Engineer: Which surface does this 94-residue minibinder cover? The target is a dinitrogenase iron-molybdenum cofactor biosynthesis domain-containing protein from Methanosarcinales.

Target: MRVCIPSFKPGGLNAPVSEHFGHCEIFTLADIDGEKIKGAWPLSNEYEGEHSCEIPVQRILNEKVECMIVGGIGRGPMMGFQQLGIKVYGGASGTVEDTLNLFIEGALKPAGNENFCQGGCH

Starting binder: SIEMALYDLYNRAEVWNKKPSEESKEEFKEAAKKVIEEVSEEEFKKFLEEMKKAVSKYPIKDEKEKEKRIKYAKKIVKIVKKMYKEVKKELENQ

Co-folded model of the target and the binder:
């Protein structure tokens, strides 16, 4: 299973989770096999031109991500992920590794109203 | 990009350090090879110095926790340097 977590640079297991999907510095991708974290590596959130929530959603899809784990997310990106069959979980906090461990334990819930942020493609 | 190759190498070093396996070692080596091929040694050294400081920008209030994370970053930098040197020698030996 491949998961994606909004992060502070440089990404990876020890990076703090960014609380907002659309304006995070970087994404951390991770491969999980049962209870094991098999790998973690960065995915860029930089692009030329005006910010658009469709660009990071498409990049994440292209990496074959199955699950997003976020603190906050805008309704636009949330709908985009749902339409693409990418599950979105809330409760991302601490480091990337802290969040991955909570996810593996089944302690995180699907993202709900408490995870929606206002405006933009957050 | 050069920045993404450097971040990938640092991320893979953390995985290798924490969860050593044949797979994580090989991914770490491949990341080092990419940096050697795509990034100048000057830029690589600059990146490593920046990583030692990057933790100070995290939203961490406790000064002891900040120092612990800086010490961790220095440990990862040492691991990255060691792999970089090892892979560079292997490539030079054909």
């Amino acid at each position: 299973m491949r998961v994606c977590i909004p992060s502070f640079k440089p990404g990876g297991l020890n990076a703090p989770v960014s609380e907002h999907f659309g304006h995070c510095e970087i994404f951390t991708l991770a491969d999980i096999d049962g209870e094991k974290i098999k790998g973690a590596w960065p995915l860029s959130n930089e692009y030329e031109g005006e910010h658009s929530c469709e660009i990071p959603v498409q990049r994440i899809l292209n990496e074959k991500v199955e699950c997003m784990i976020v603190g906050g997310i805008g309704r636009g990106p949330m709908m985009g992920f749902q339409q693409l069959g990418i599950k979105v979980y809330g409760g991302a906090s601490g480091t990337v590794e802290d969040t991955l461990n909570l996810f593996i334990e089944g302690a995180l819930k699907p993202a709900g109203n408490e995870n929606f942020c206002q405006g933009g493609c957050h | 990009s050069i920045e993404m190759a450097l971040y990938d190498l640092y991320n893979r070093a953390e995985v290798w350090n924490k969860k050593p396996s044949e797979e994580s070692k090989e991914e770490f080596k491949e990341a080092a090879k990419k940096v050697i091929e795509e990034v100048s040694e000057e830029e690589f050294k600059k990146f490593l110095e920046e990583m030692k400081k990057a933790v100070s920008k995290y939203p961490i209030k406790d000064e002891k926790e900040k120092e612990k994370r800086i010490k961790y970053a220095k440990k990862i930098v040492k691991i990255v340097k060691k792999m970089y040197k090892e892979v560079k020698k292997e490539l030079e030996n054909q």

Analyst: Mainly the target's loop from Phe8 to Pro16 and its strand around Trp41 and Pro42, with the binder's first helix lying across both. All structures and binding outcomes here come from computation, not measurement.

Engineer: The first trial changes the binder's arginine 12 to lysine and methionine 51 to isoleucine.

Analyst: The pair is expected to help, and becomes the working design. Lys12, in helix 1, only grazes target Trp41, where arginine packed. Ile51, in helix 3, still meets target Pro10. These contacts don't explain the gain.

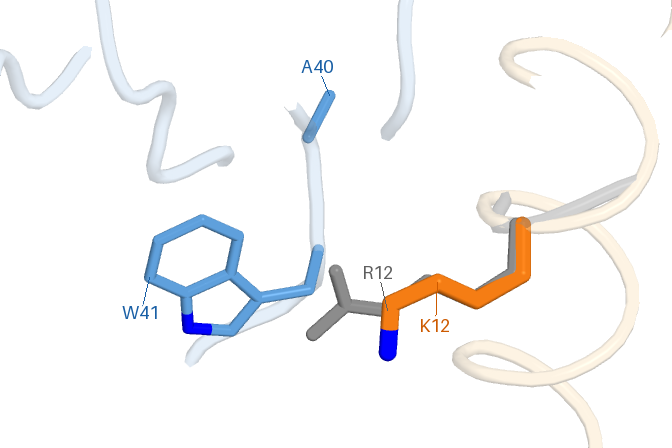
Arginine 12 to lysine beside target Ala40 and Trp41, with the old side chain gray, the new orange and target residues blue. Each close-up shows one of several predicted models, with close polar atoms joined by dashes; the text counts only contacts that most of the models share.

Engineer: What about valine 15 to phenylalanine?

Analyst: Predicted affinity increases, so it carries forward. Valine touched target Leu13, Gly39 and Ala40; the ring keeps the first two and reaches Ile37 and Lys38, probably covering more nonpolar surface.

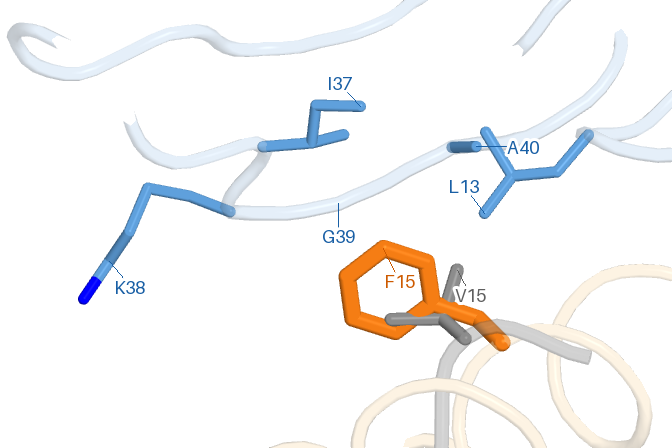
Valine 15 to phenylalanine near target Leu13, Ile37 and Lys38.

Engineer: Next come asparagine 11 to glutamine, isoleucine 51 to methionine, alanine 54 to valine and tyrosine 58 to asparagine.

Analyst: The predicted effect is strongly negative, and no reliable bound structure emerges. Binder Asn11 and Tyr58 both hydrogen-bonded to the target loop's backbone. Disturbing them may matter, but no single change can be blamed.

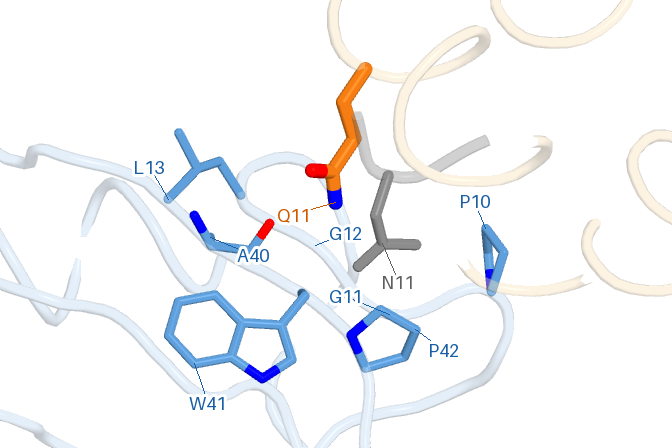
Asparagine 11 to glutamine near target Pro10, Gly12 and Trp41.

Engineer: And isoleucine 51 to methionine with tyrosine 58 to tryptophan?

Analyst: That is predicted to be tolerated, with no gain to keep. Met51 still meets target Pro10. In the binder's loop, Trp58 retains the bond to target Lys9's backbone, trading Phe8 for Asn14 and Ala15.

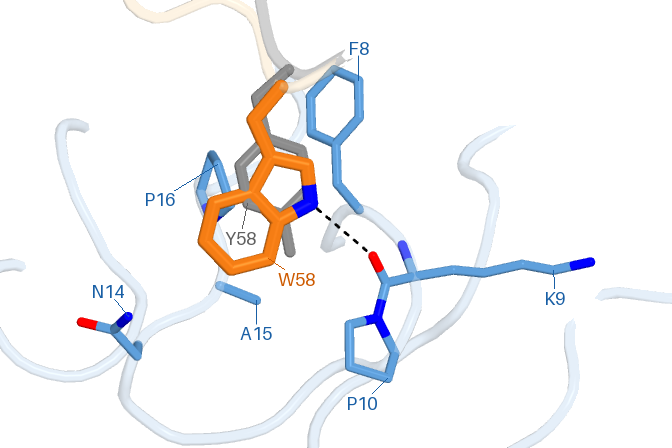
Tyrosine 58 to tryptophan near target Phe8, Lys9 and Pro16.

Engineer: Lysine 19 to leucine, plus tyrosine 58 to phenylalanine?

Analyst: Predicted affinity holds level, and the working design stays. Leu19, just past helix 1, loses the salt bridge to target Glu97. Phe58 gives up its hydrogen bond but adds target Pro10, so losses and gains may cancel.

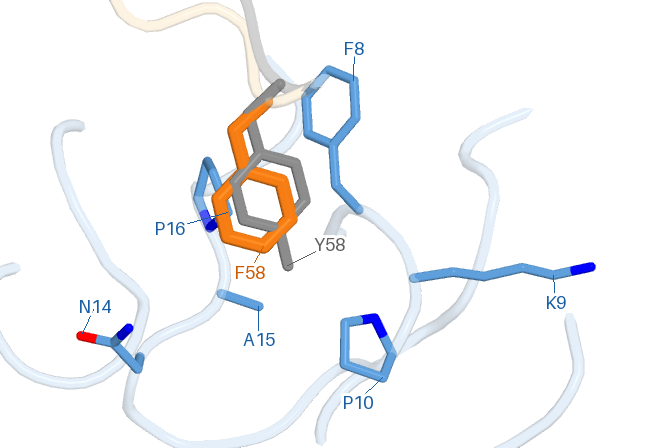
Tyrosine 58 to phenylalanine near target Phe8, Pro10 and Pro16.

Engineer: Take asparagine 11 to alanine, phenylalanine 15 to tyrosine, lysine 18 to methionine and lysine 19 to glutamate.

Analyst: This variant is far less likely to bind, by the model, which cannot place it reliably. Alanine lacks asparagine's bonding amide, and both lysines paired with target Glu97, which a glutamate could repel. Any of these might contribute.

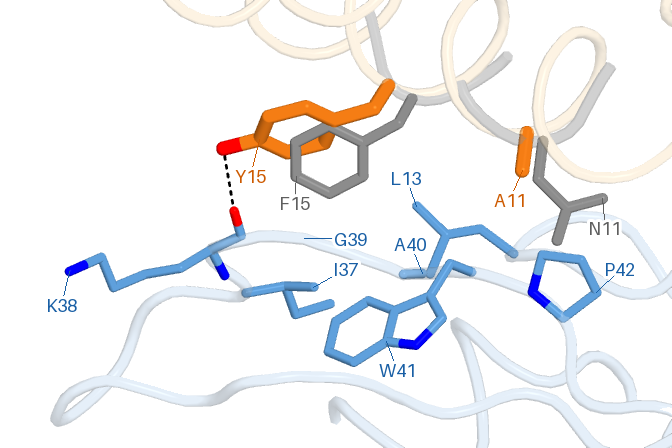
Phenylalanine 15 to tyrosine and asparagine 11 to alanine near target Leu13, Ile37 and Trp41.

Engineer: How about methionine 4 to isoleucine, lysine 18 to arginine, alanine 54 to glutamate and arginine 69 to tyrosine?

Analyst: The predicted effect is neutral, so none is kept. Ile4 loses target Ile26, Arg18 preserves the bridge to target Glu97, and Glu54 rests against target Lys9. Tyr69, in helix 4, exchanges a bond to target Asn14's backbone for packing against Pro16 and Thr95.

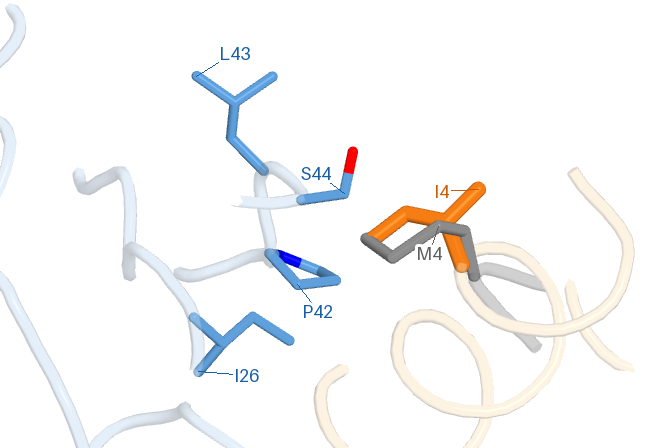
Methionine 4 to isoleucine near target Ile26, Pro42 and Leu43.

Engineer: Now tyrosine 7 to isoleucine, lysine 19 to tyrosine, alanine 54 to tyrosine and tyrosine 58 to phenylalanine.

Analyst: The set is predicted to be advantageous, and all four join the working design. Ile7 keeps target Pro10, Ile26 and Pro42 but releases Lys9. Tyr19 adds target Leu13 and swaps the Glu97 salt bridge for a hydrogen bond. Tyr54 covers target Lys9 and Pro10, which alanine hardly reached, and Phe58 also meets Pro10. Broader nonpolar packing is a plausible cause, though the credit is shared.

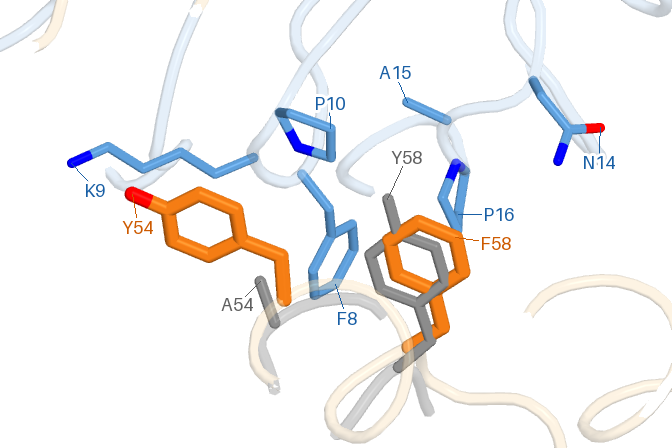
Tyrosine 58 to phenylalanine and alanine 54 to tyrosine near target Phe8, Lys9 and Pro10.

Engineer: What does asparagine 11 to isoleucine do alone?

Analyst: It is predicted to be tolerated, but isn't adopted. Hydrogen bonds to the backbone of target Pro10, Gly11 and Gly12 give way to packing against both glycines and Ala40. A snug fit can apparently replace them.

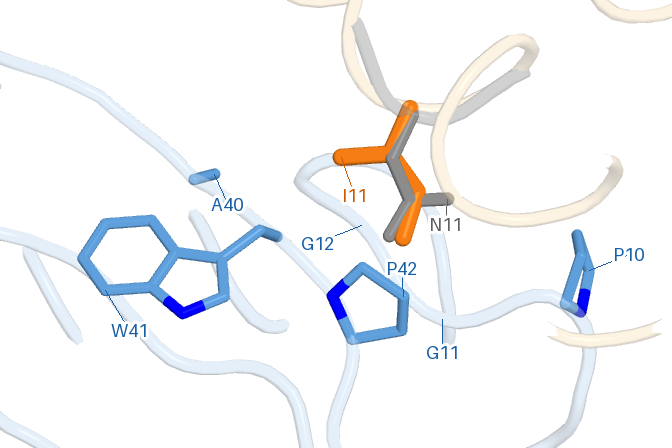
Asparagine 11 to isoleucine near target Gly11, Gly12 and Trp41.

Engineer: And arginine 69 to phenylalanine?

Analyst: Predicted affinity is about unchanged, so arginine stays. The ring lies against target Asn14 and Thr95, suggesting that arginine's bond to the Asn14 backbone is replaceable.

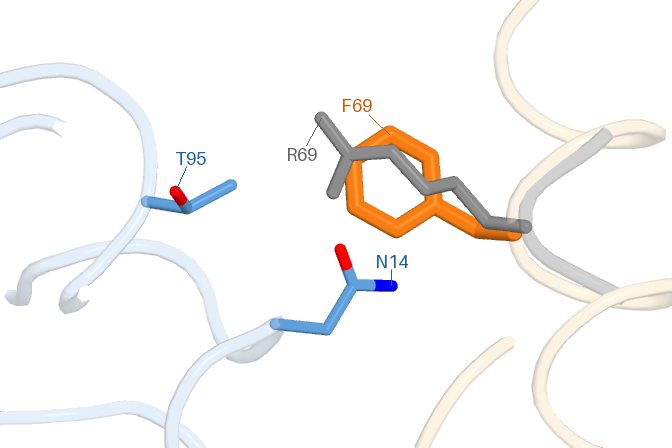
Arginine 69 to phenylalanine beside target Asn14 and Thr95.

Engineer: Tyrosine 54 to leucine?

Analyst: It is expected neither to help nor hurt, and tyrosine remains. Leucine covers the same target Lys9 and Pro10, so a ring seems unnecessary here.

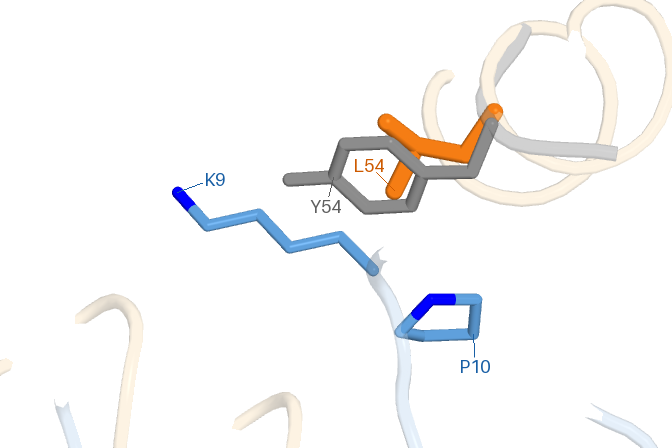
Tyrosine 54 to leucine beside target Lys9 and Pro10.

Engineer: Consider aspartate 8 to phenylalanine, phenylalanine 15 to serine, tyrosine 19 to arginine and arginine 69 to serine.

Analyst: Together they are expected to hurt. Phe8 of the binder adds target Trp41, and Ser15 and Arg19 make new polar contacts, but both leave target Leu13. Ser69 has no lasting partner. The lost packing may outweigh the new bonds.

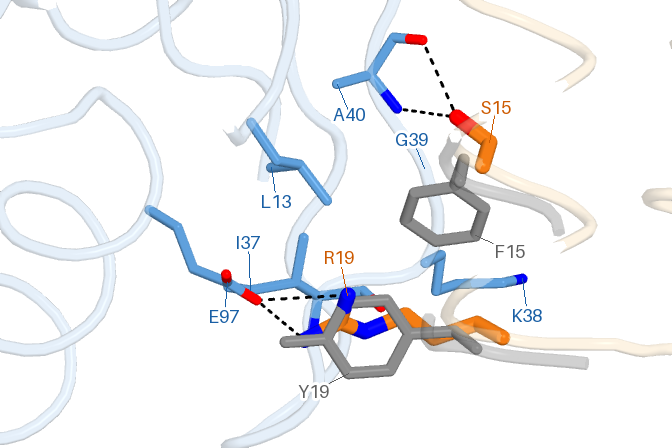
Phenylalanine 15 to serine and tyrosine 19 to arginine near target Leu13, Ile37 and Glu97.

Engineer: What if phenylalanine 15 reverts to valine and phenylalanine 58 to tyrosine?

Analyst: The predicted effect is neutral, leaving the working design intact. Val15 loses target Ile37 and Lys38, while Tyr58 regains its bond to target Lys9's backbone. That may compensate, or binder Tyr19, also touching Ile37, may make the ring at 15 less important.

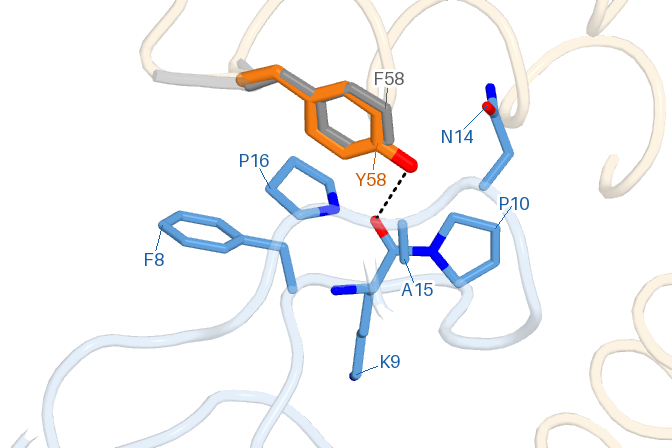
Phenylalanine 58 to tyrosine near target Phe8, Lys9 and Pro16.

Engineer: Then tyrosine 10 to leucine, tyrosine 19 to phenylalanine, glutamate 23 to lysine and arginine 69 to histidine?

Analyst: Predicted affinity decreases sharply, with no dependable binding arrangement. Binder Tyr10 rested on target Pro10, Tyr19's hydroxyl bonded to target Glu97, and Lys23 could put a like charge near target Lys38. The cause remains unresolved.

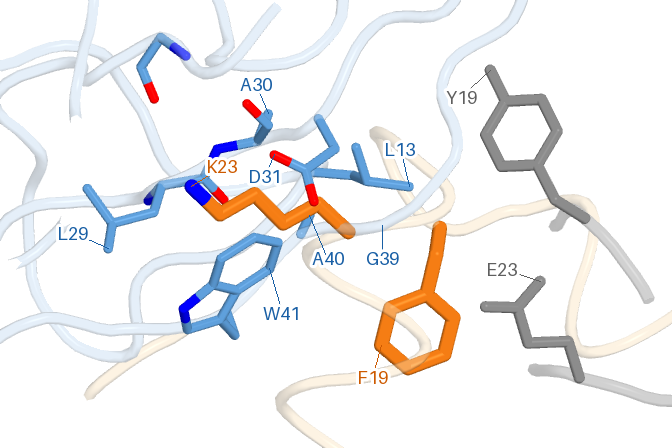
Tyrosine 19 to phenylalanine and glutamate 23 to lysine, overlaid on the earlier design's pose, with target Leu13, Gly39 and Trp41.

Engineer: Methionine 4 to tyrosine, tyrosine 10 to methionine, asparagine 11 to serine and tyrosine 72 to serine?

Analyst: That is predicted to be severely damaging. Tyr4 keeps only target Pro42, Met10 slips off target Pro10, Ser11 bonds to target Ala40 instead of the loop, and Ser72 scarcely reaches target Asn14. The grip seems to loosen at several points together.

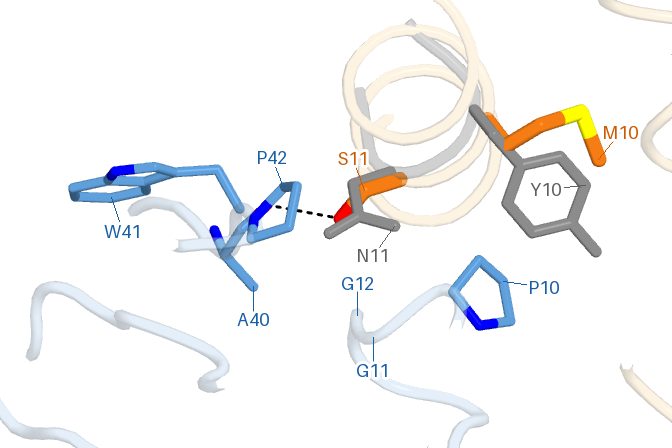
Asparagine 11 to serine and tyrosine 10 to methionine near target Pro10, Gly12 and Ala40.

Engineer: How do asparagine 11 to histidine and glutamate 14 to leucine fare?

Analyst: Predicted affinity decreases. His11 preserves most of asparagine's contacts, but Leu14 cannot make glutamate's hydrogen bonds to the backbone of target Leu13 and Asn14. That loss is a reasonable suspect, though histidine's bulk could matter too.

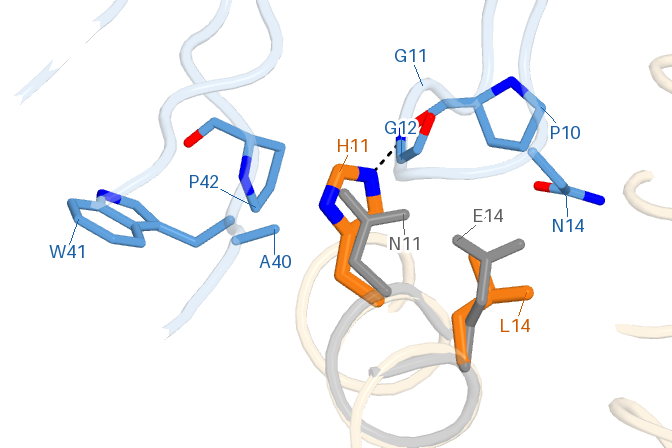
Asparagine 11 to histidine and glutamate 14 to leucine near target Gly12, Asn14 and Trp41.

Engineer: And isoleucine 7 to leucine with glutamate 14 to arginine?

Analyst: The pair is expected to hurt greatly, and the model finds no convincing complex. Arginine cannot accept backbone hydrogen bonds as glutamate can, and leucine may fit differently between target Pro10, Ile26 and Pro42. Their effects can't be separated.

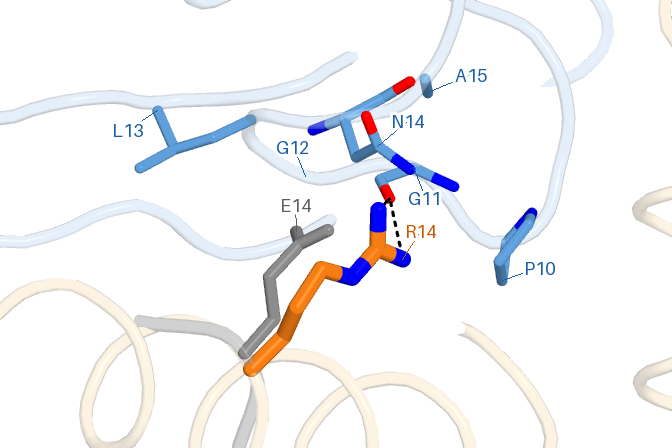
Glutamate 14 to arginine near target Leu13, Asn14 and Ala15.

Engineer: Which design comes out best overall?

Analyst: The working design from the eighth trial, carrying Ile7, Lys12, Phe15, Tyr19, Ile51, Tyr54 and Phe58. By the model, it is far more likely to bind than the start, and its interface is confidently predicted.

Final binder: SIEMALIDLYNKAEFWNKYPSEESKEEFKEAAKKVIEEVSEEEFKKFLEEIKKYVSKFPIKDEKEKEKRIKYAKKIVKIVKKMYKEVKKELENQ

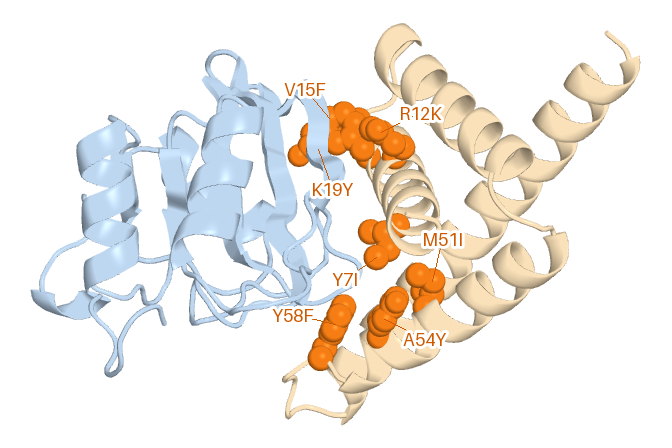
The final complex, with the target pale blue, the binder pale orange and side chains differing from the start as orange spheres.

Engineer: So what does this target want from a binder?

Analyst: The predictions favor nonpolar cover on both its loop and its strand. Binder Met4 and Ile7 sit against target Ile26 and Pro42, while Tyr10, Ile51, a tyrosine or leucine at 54 and an aromatic at 58 surround target Pro10. A hydrophobic residue at 15 covers target Leu13, and Lys18 and Tyr19 offer polar partners to target Glu97. Along the loop's backbone, they favor glutamate at binder position 14 and asparagine or isoleucine at 11, with arginine or an aromatic ring at 69.

They argue against replacing Tyr10 or Glu14, putting small side chains at 11 or serine at 15, and bringing negative charge toward target Glu97. Those warnings all come from combined changes, so each is tentative.